A binder for this site on the PqqA binding protein from Pseudomonadota faces a mixed chemical surface. Nonpolar helical side chains lie among charged groups and loops with exposed backbone, so covering the greasy parts means also accommodating polar atoms that would otherwise bond to water.

Target sequence: MSTPDDAPMPRITRHYRLQWEAVQDCHVLLYPEGMVKLNRSAAEILLRCDGTRTVAAIVAELEQAFDTGGLRSEVEDFLGHARHQRWIDA

Starting binder, a 118-residue nanobody (VHH): ELQLVESGGGLVQAGGSLTVSCAASGFIFSNSVMGWSRQAPGKERELVAYIYPGGETYYEDTVKGRFTISRDNAKNTLYLQMNSLKPEDTAMYYCARFRFYTFEADYWGQGTQVTVSG

Here is the predicted structure of the unmutated complex.
């Protein structure tokens, strides 16, 4: 677990694109050989993975956007999955 | 422990309306993404609608404009109001809890049957 001074600031992997797809009625993450469909909450997490927000900042923004608490564990779980899939660098 | 119990299904004439409900227990309902899926005989289960903790909703195209999903967090209850019902809406309707960041449900109820006669 990172300390506040060394907290990572997640960023979408270079050359991947987050894009709204009207035909799919959802966001997609585009990479050179394919795409991944994302629900709204996954998309909102990745939209904030721009290298300028700590995980704590992302959680706070999402809790406000979804008018709920208790999202820390869901966001951390998603970010772990995203790192494993190489959707994000940090 | 964790339970999703649907009710309110029945037989209804085409063009009619019906509300099904789902009583939830054993988890923090108010922080969960909740939804409905349905399965007609011989068909795959399909998503109908879901609703985020803050109230934003999504509907499949085949039900958009006719169905309304809602939740009552104080009563741990999920609702689906179905209007302008068609025979093709005949199915077993399942209450489901969804993971926050996927389209996949991680728990399903036993279902309630909705039958629309033409």
């Amino acid at each position: 677990m990172s300390t506040p001074d060394d907290a990572p600031m997640p960023r979408i992997t270079r050359h991947y694109r987050l894009q709204w797809e009207a035909v799919q009625d959802c966001h997609v993450l585009l990479y050179p050989e394919g795409m991944v469909k994302l629900n709204r909450s996954a998309a909102e997490i990745l939209l904030r993975c721009d290298g300028t927000r700590t995980v704590a900042a992302i959680v706070a923004e999402l809790e406000q956007a979804f008018d709920t608490g208790g999202l820390r564990s869901e966001v951390e779980d998603f970010l772990g999955h995203a790192r494993h899939q190489r959707w994000i660098d940090a | 422990e964790l339970q999703l119990v649907e009710s309110g299904g029945g037989l209804v004439q085409a063009g009619g309306s019906l509300t099904v409900s789902c009583a939830a227990s054993g988890f923090i309902f108010s922080n969960s993404v909740m939804g409905w899926s349905r399965q007609a005989p011989g068909k795959e289960r399909e998503l109908v609608a879901y609703i985020y903790p803050g109230g934003e909703t999504y509907y499949e195209d085949t039900v958009k404009g006719r169905f309304t999903i809602s939740r009552d967090n104080a009563k741990n209850t999920l609702y689906l109001q179905m209007n302008s019902l068609k025979p093709e809406d005949t199915a077993m309707y399942y209450c489901a809890r969804f993971r926050f960041y996927t389209f996949e449900a991680d728990y399903w109820g036993q279902g309630t049957q909705v039958t629309v006669s033409g």

All structures and binding outcomes here are computed predictions, not measurements. Residues are numbered sequentially along each chain, not by an antibody scheme. Mutations are always in the binder, and each step is compared with the working design, the best variant up to that point.

## Step 1: positions 53 and 103

P53H/F103T likely gives a poorer binder than the starting design. In the binder, P53 of CDR2 rests against target T68, and F103 of CDR3 lies along target K37, L38 and N39. The variant has no reliable modelled pose, so its contacts are unknown. Losing either the rigid proline or the broad phenyl ring could account for the decline.

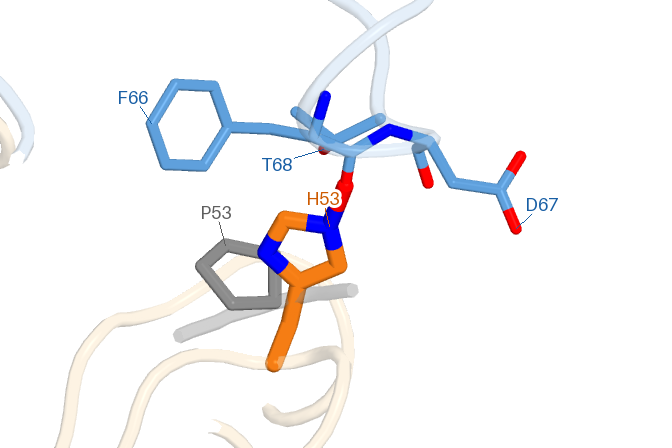
P53H with target F66, D67 and T68, showing the old side chain in gray, the new one in orange and target residues in blue. Throughout, dashed lines are the polar contacts of just the one model drawn; the text goes by what most predictions agree on, which may be fewer bonds.

## Step 2: positions 30, 100 and 101

The predicted consequence of S30A/F100Y/Y101R for complex formation is a loss. Binder S30 has no steady contact, but F100 sits against target S41, F66, L71 and E74, while Y101 covers target A42 and F78 and hydrogen-bonds to D77. The variant cannot be placed with confidence. Added polarity at these CDR3 positions may suit their partly nonpolar surroundings poorly.

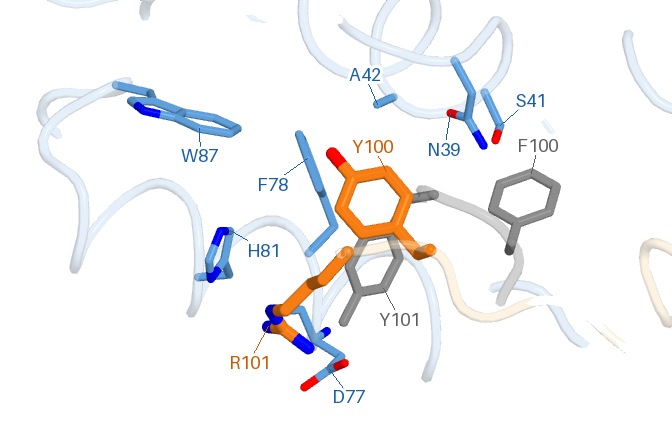
F100Y/Y101R laid onto the earlier design's pose, with target N39, S41, A42, D77, F78, H81 and W87.

## Step 3: positions 31 and 103

Once N31H/F103Y is made, the binder is expected to grip about as tightly as the working design. In CDR1, H31 trades a hydrogen bond to target T68 for contact with G69 and a bond to its backbone. Binder Y103 bonds to the backbone of target L38 but leaves K37, and binder Y52 loses its bond to the backbone of target R40. Gains and losses appear to cancel, and neither mutation is kept.

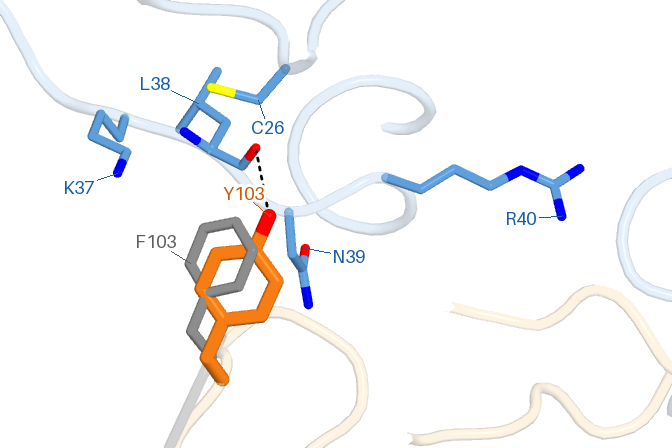
F103Y with target C26, K37, L38, N39 and R40.

## Step 4: positions 53 and 101

The binder receives P53Q/Y101I, and the computed outcome is a decline. No dependable pose emerges. Isoleucine remains hydrophobic, but lacks the flat ring that binder Y101 lays against target A42 and F78 and the hydroxyl it offers to D77. That is a plausible cause, although the accompanying change beside target T68 cannot be separated from it.

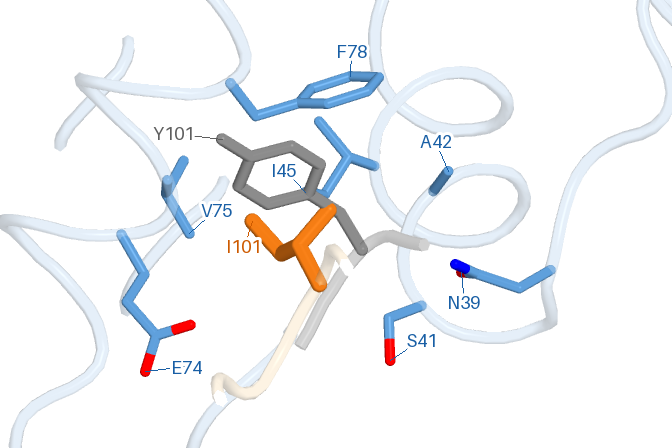
Y101I with target N39, S41, A42, I45, E74, V75 and F78.

## Step 5: positions 100 and 101

Against the target, F100Y/Y101V is a predicted regression from the working design. Its binding geometry is uncertain. Valine is probably too short to span the target surface from A42 to F78, and tyrosine at binder position 100 brings a hydroxyl toward target F66 and L71, where it may lack a partner.

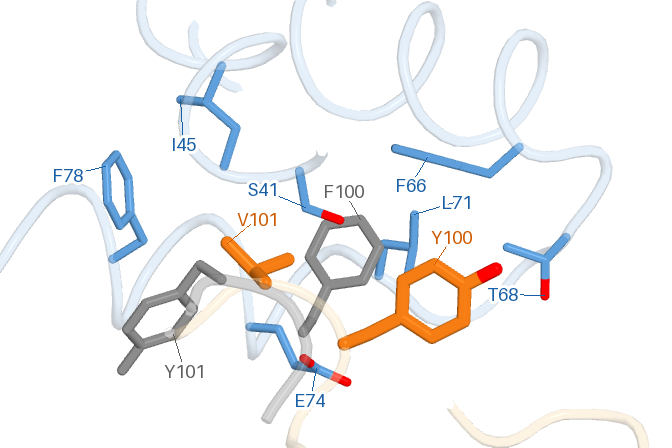
F100Y/Y101V with target S41, I45, F66, T68, L71, E74 and F78.

## Step 6: positions 50 and 54

For the Y50L/G54S variant, the modelled strength of binding shrinks. Beforehand, binder Y50 only grazes target N39, and binder G54 forms a backbone-to-backbone hydrogen bond with target F66. Serine could in principle keep that bond. With no trustworthy pose for the variant, the contacts do not explain the loss.

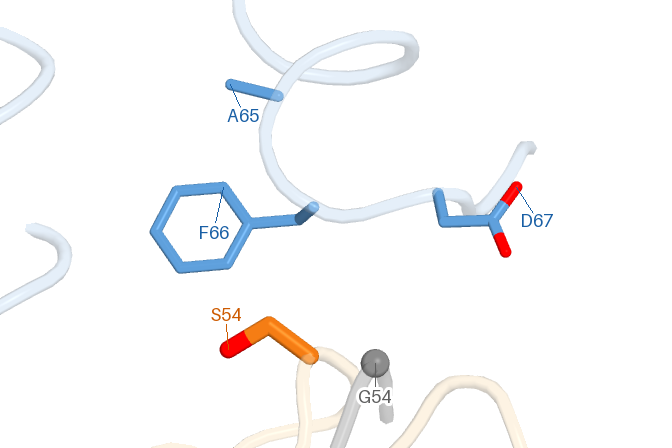
G54S with target A65, F66 and D67.

## Step 7: positions 100 and 101

F100Y/Y101H likely makes a poorer binder than the working design, and its placement is unresolved. Histidine retains a ring, but a smaller, more polar one that may cover target A42 and F78 less well. Every variant containing F100Y also replaces binder Y101, so the cost cannot be assigned to either position alone.

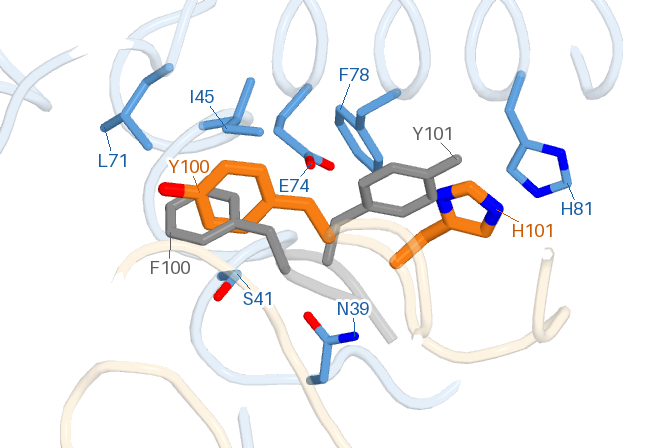
F100Y/Y101H with target N39, S41, I45, L71, E74, F78 and H81.

## Step 8: positions 53 and 54

P53Q/G54N brings a large predicted gain in complex formation. Binder Q53 rests on target T68 as proline did. Binder N54 keeps the backbone bond to target F66, adds a hydrogen bond to the backbone of A65, and lies against F66 and D67. Elsewhere, binder N31 gains contact with target G69, and binder F100 with target I45.

An amide suits exposed backbone, which makes N54 a plausible source of the gain, though the pair is not separated. The presence of P53Q here also points to Y101I as the likelier liability in step 4. Both new residues enter the working design.

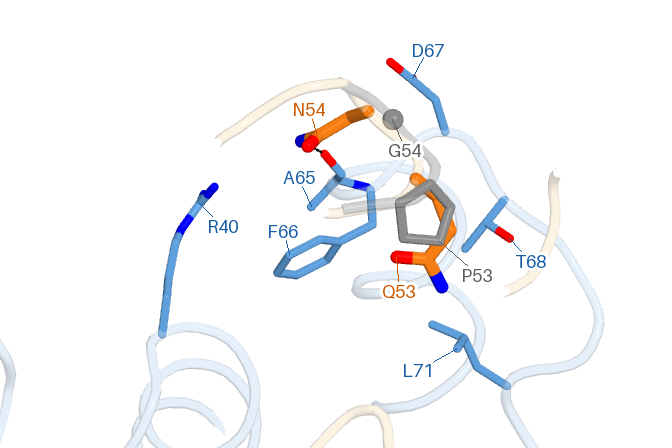
P53Q/G54N with target R40, A65, F66, D67, T68 and L71.

## Step 9: positions 52 and 53

With Y52F/Q53F, the binder is expected to grip far more loosely than the working design. Binder Y52 hydrogen-bonds to target R40 and S41 and touches F66. Lacking the hydroxyl, F52 merely rests against target R40 and S41, while binder F53 contacts target F66 instead of T68. The bonds from binder N31 to target T68 and from binder N54 to target A65 also disappear, suggesting that the disturbance spreads.

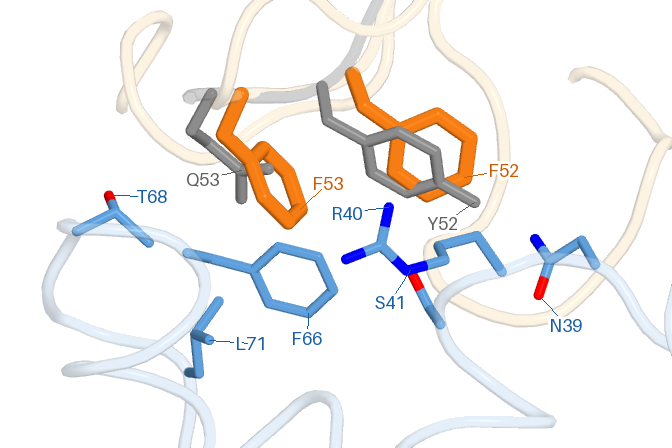
Y52F/Q53F with target N39, R40, S41, F66, T68 and L71.

## Step 10: positions 100 to 102

CDR3 receives F100S/Y101W/T102Y, and the computed outcome is a steep decline. In the working design, F100 contacts target I45, F66 and L71, and the backbones of binder F100 and T102 both bond to target N39. No credible pose is found for the variant. Serine probably leaves the nonpolar patch unfilled, while its two enlarged neighbours may crowd the loop.

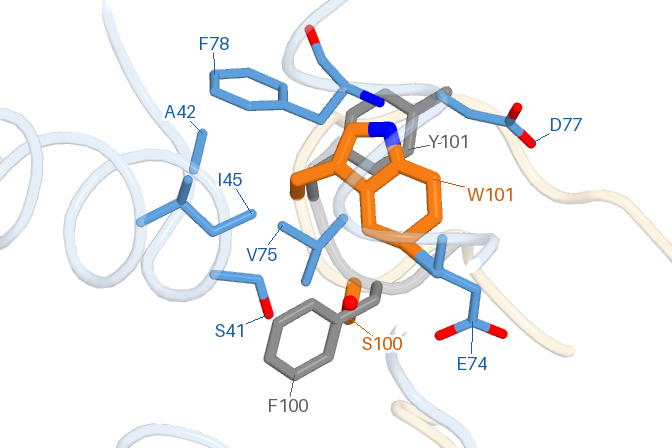
F100S/Y101W with target S41, A42, I45, E74, V75, D77 and F78.

## Step 11: positions 31, 50 and 54

N31D/Y50R/N54S registers as a large predicted regression, with no settled pose. Binder N31 and N54 normally hold the target stretch from A65 to G69 through hydrogen bonds. Aspartate lacks the amide's donor group, and serine has less reach, so either could weaken that hold. Y50R also introduces a charge near target N39.

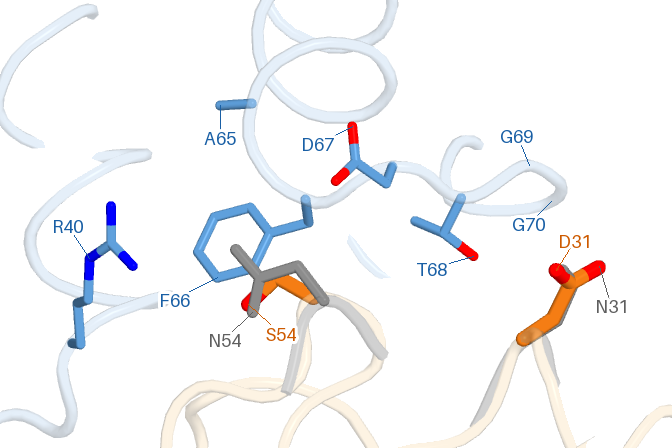
N31D/N54S laid onto the earlier design's pose, with target R40, A65, F66, D67, T68, G69 and G70.

## Step 12: positions 56 and 102

For E56D/T102S, the predicted strength of binding grows. Binder D56 keeps the salt bridge and close contact with target R40, and binder S102 keeps the backbone hydrogen bond to target N39. Each side chain loses a carbon while retaining its functional group, and the unchanged contacts do not explain the gain. Both mutations are carried forward.

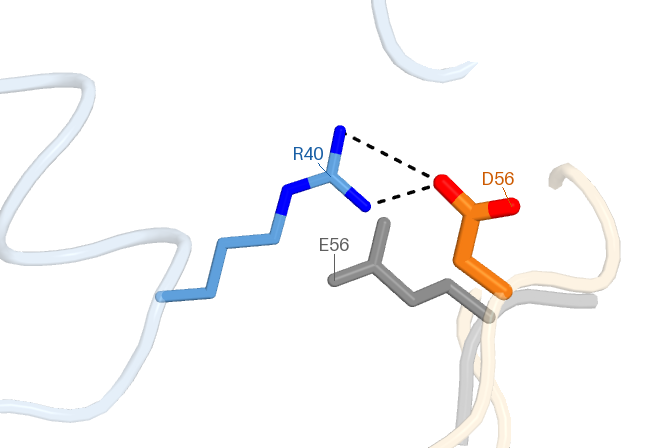
E56D with target R40.

## Step 13: positions 31 and 100

N31S/F100S likely yields a far poorer binder than the working design, and the complex cannot be modelled reliably. Serine may be too short to reproduce the bonds from binder N31 to target T68 and G69. At position 100, it offers little to target I45, F66 and L71. Both variants containing F100S fall sharply, consistent with a need for the ring, though neither isolates it.

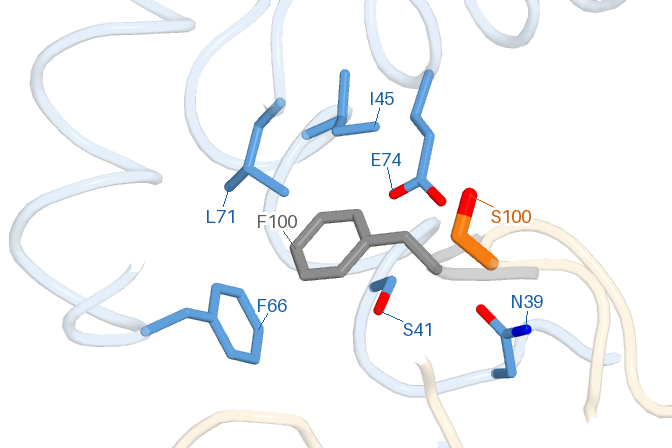
F100S with target N39, S41, I45, F66, L71 and E74.

## Step 14: positions 31 and 53

The modelled consequence of N31I/Q53P is a large loss in complex formation. Binder I31 has no side-chain hydrogen-bonding group and only brushes target T68 and G69, while binder P53 still meets T68. Binder Y52 loses its close fit against target S41, and binder F100 loses both its contact with target I45 and its backbone bond to E74. Changes at this loop thus seem to affect how the wider interface seats.

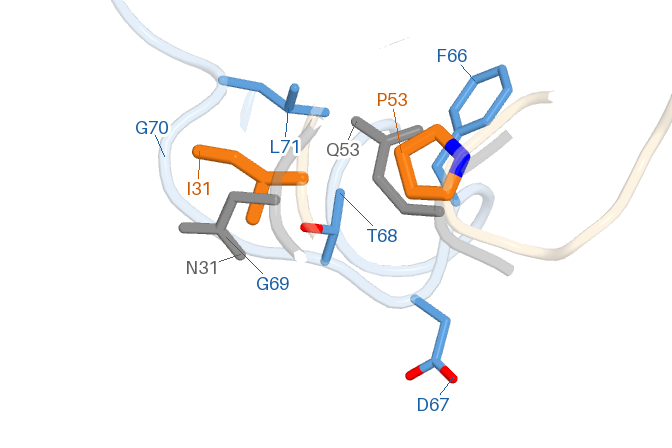
N31I/Q53P with target F66, D67, T68, G69, G70 and L71.

## Step 15: positions 56, 103 and 106

Once D56E/F103D/D106Y is made, the binder is expected to grip more tightly than the working design. The restored E56 keeps the salt bridge to target R40. Binder D103 gives up the ring's contacts with target K37 and L38 and only skims N39, while position 106 has no steady contact before or after. Binder Y52 gains a hydrogen bond to target N39, which may contribute, but the responsible mutation is unclear. All three are kept.

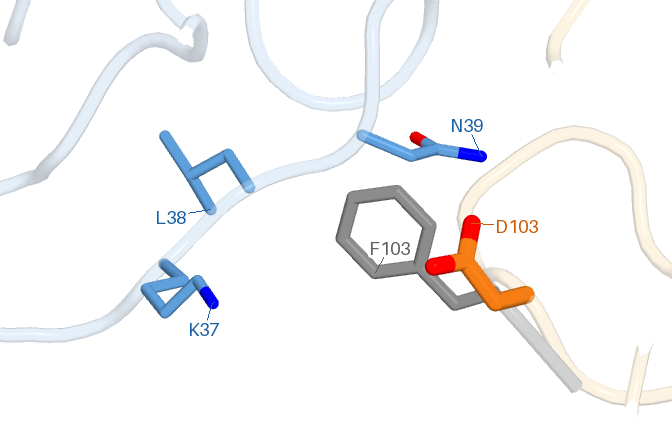
F103D with target K37, L38 and N39.

## Step 16: positions 31 and 53

N31H/Q53K is introduced, and the predicted outcome is a sharp decline. Binder K53 forms a salt bridge with target D67 and bonds to its backbone, and binder S30 gains a backbone bond to target T68. However, H31 touches target G69 without the hydrogen bonds of N31. Binder Y52 loses its bond to target N39 and contact with R40, and binder N54 loses its bond to target A65. The new charge pair apparently cannot offset these losses.

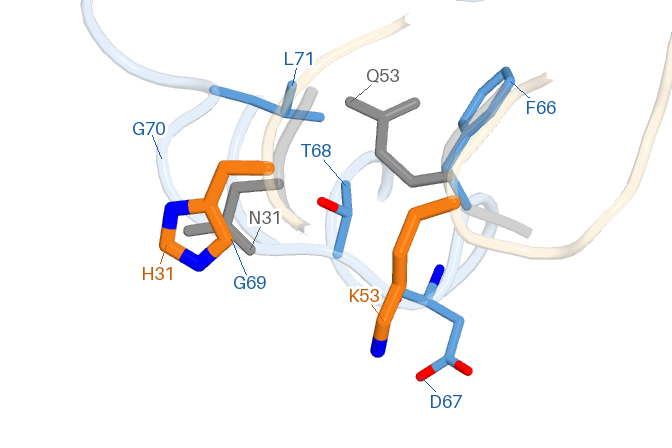
N31H/Q53K with target F66, D67, T68, G69, G70 and L71.

## Step 17: positions 52 and 99

Y52M/R99S is a computed regression from the working design. Binder M52 still touches target F66 but loses the tyrosine's interactions with N39, R40 and S41, and binder N54 again loses its bond to target A65. Position 99 is only marginally in contact with target E74 either way, making Y52M the likelier cause.

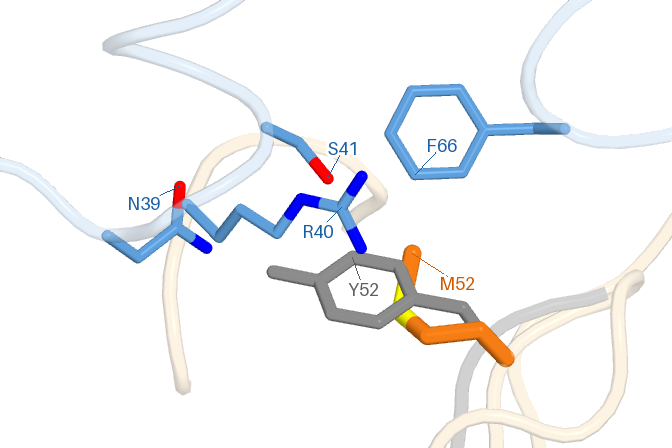
Y52M with target N39, R40, S41 and F66.

## Step 18: positions 30, 31 and 53

For S30L/N31T/Q53Y, the expected strength of binding shrinks greatly. Binder L30 makes no steady contact, and T31 lies at the edge of target T68 and G69 without bonding to them. Binder Y53 reaches target L71 as well as T68, but binder N54 loses its backbone bond to target F66, and binder Y101 loses contact with target E74. Extra aromatic contact seems a poor exchange for these interactions.

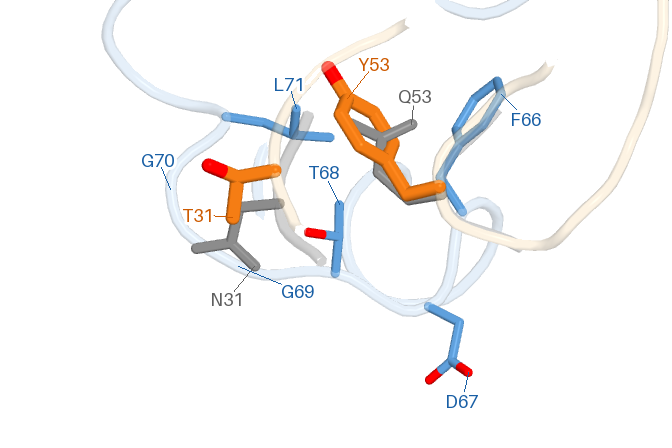
N31T/Q53Y with target F66, D67, T68, G69, G70 and L71.

The best design overall comes from step 15. It differs from the start by P53Q/G54N/T102S/F103D/D106Y, has a confidently modelled interface, and is predicted to bind far better.

Final sequence: ELQLVESGGGLVQAGGSLTVSCAASGFIFSNSVMGWSRQAPGKERELVAYIYQNGETYYEDTVKGRFTISRDNAKNTLYLQMNSLKPEDTAMYYCARFRFYSDEAYYWGQGTQVTVSG

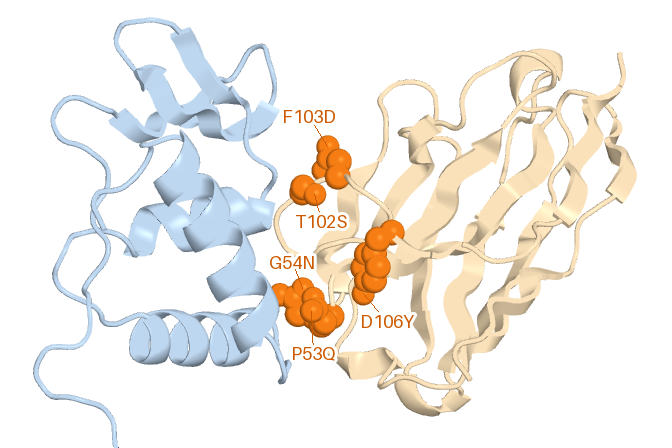
The whole final complex, with the target in pale blue, the binder in pale orange and side chains that differ from the start as orange spheres.

The predictions favor an aromatic core surrounded by hydrogen bonds, although each positional preference is inferred from combined mutations. In CDR3, they favor phenylalanine at 100 against target I45, F66 and L71, and tyrosine at 101 against target A42, F78 and H81, with a bond to D77. A small residue at 102 is compatible with the backbone bond to target N39, and position 103 needs no ring.

In CDR1 and CDR2, the favored residues are tyrosine at 52, which combines contact with target F66 and bonds to N39 and S41, and amides at 31, 53 and 54 along the target stretch from A65 to G69. Either acidic residue at binder position 56 can pair with target R40. Binder framework K64 also forms a salt bridge with target D25 in the final model, but no step tests it.

The predictions argue against replacing the CDR3 aromatic pair, removing the hydroxyl at 52, or adding rings or positive charge at 53 at the expense of the hydrogen bonds made by binder N31 and N54.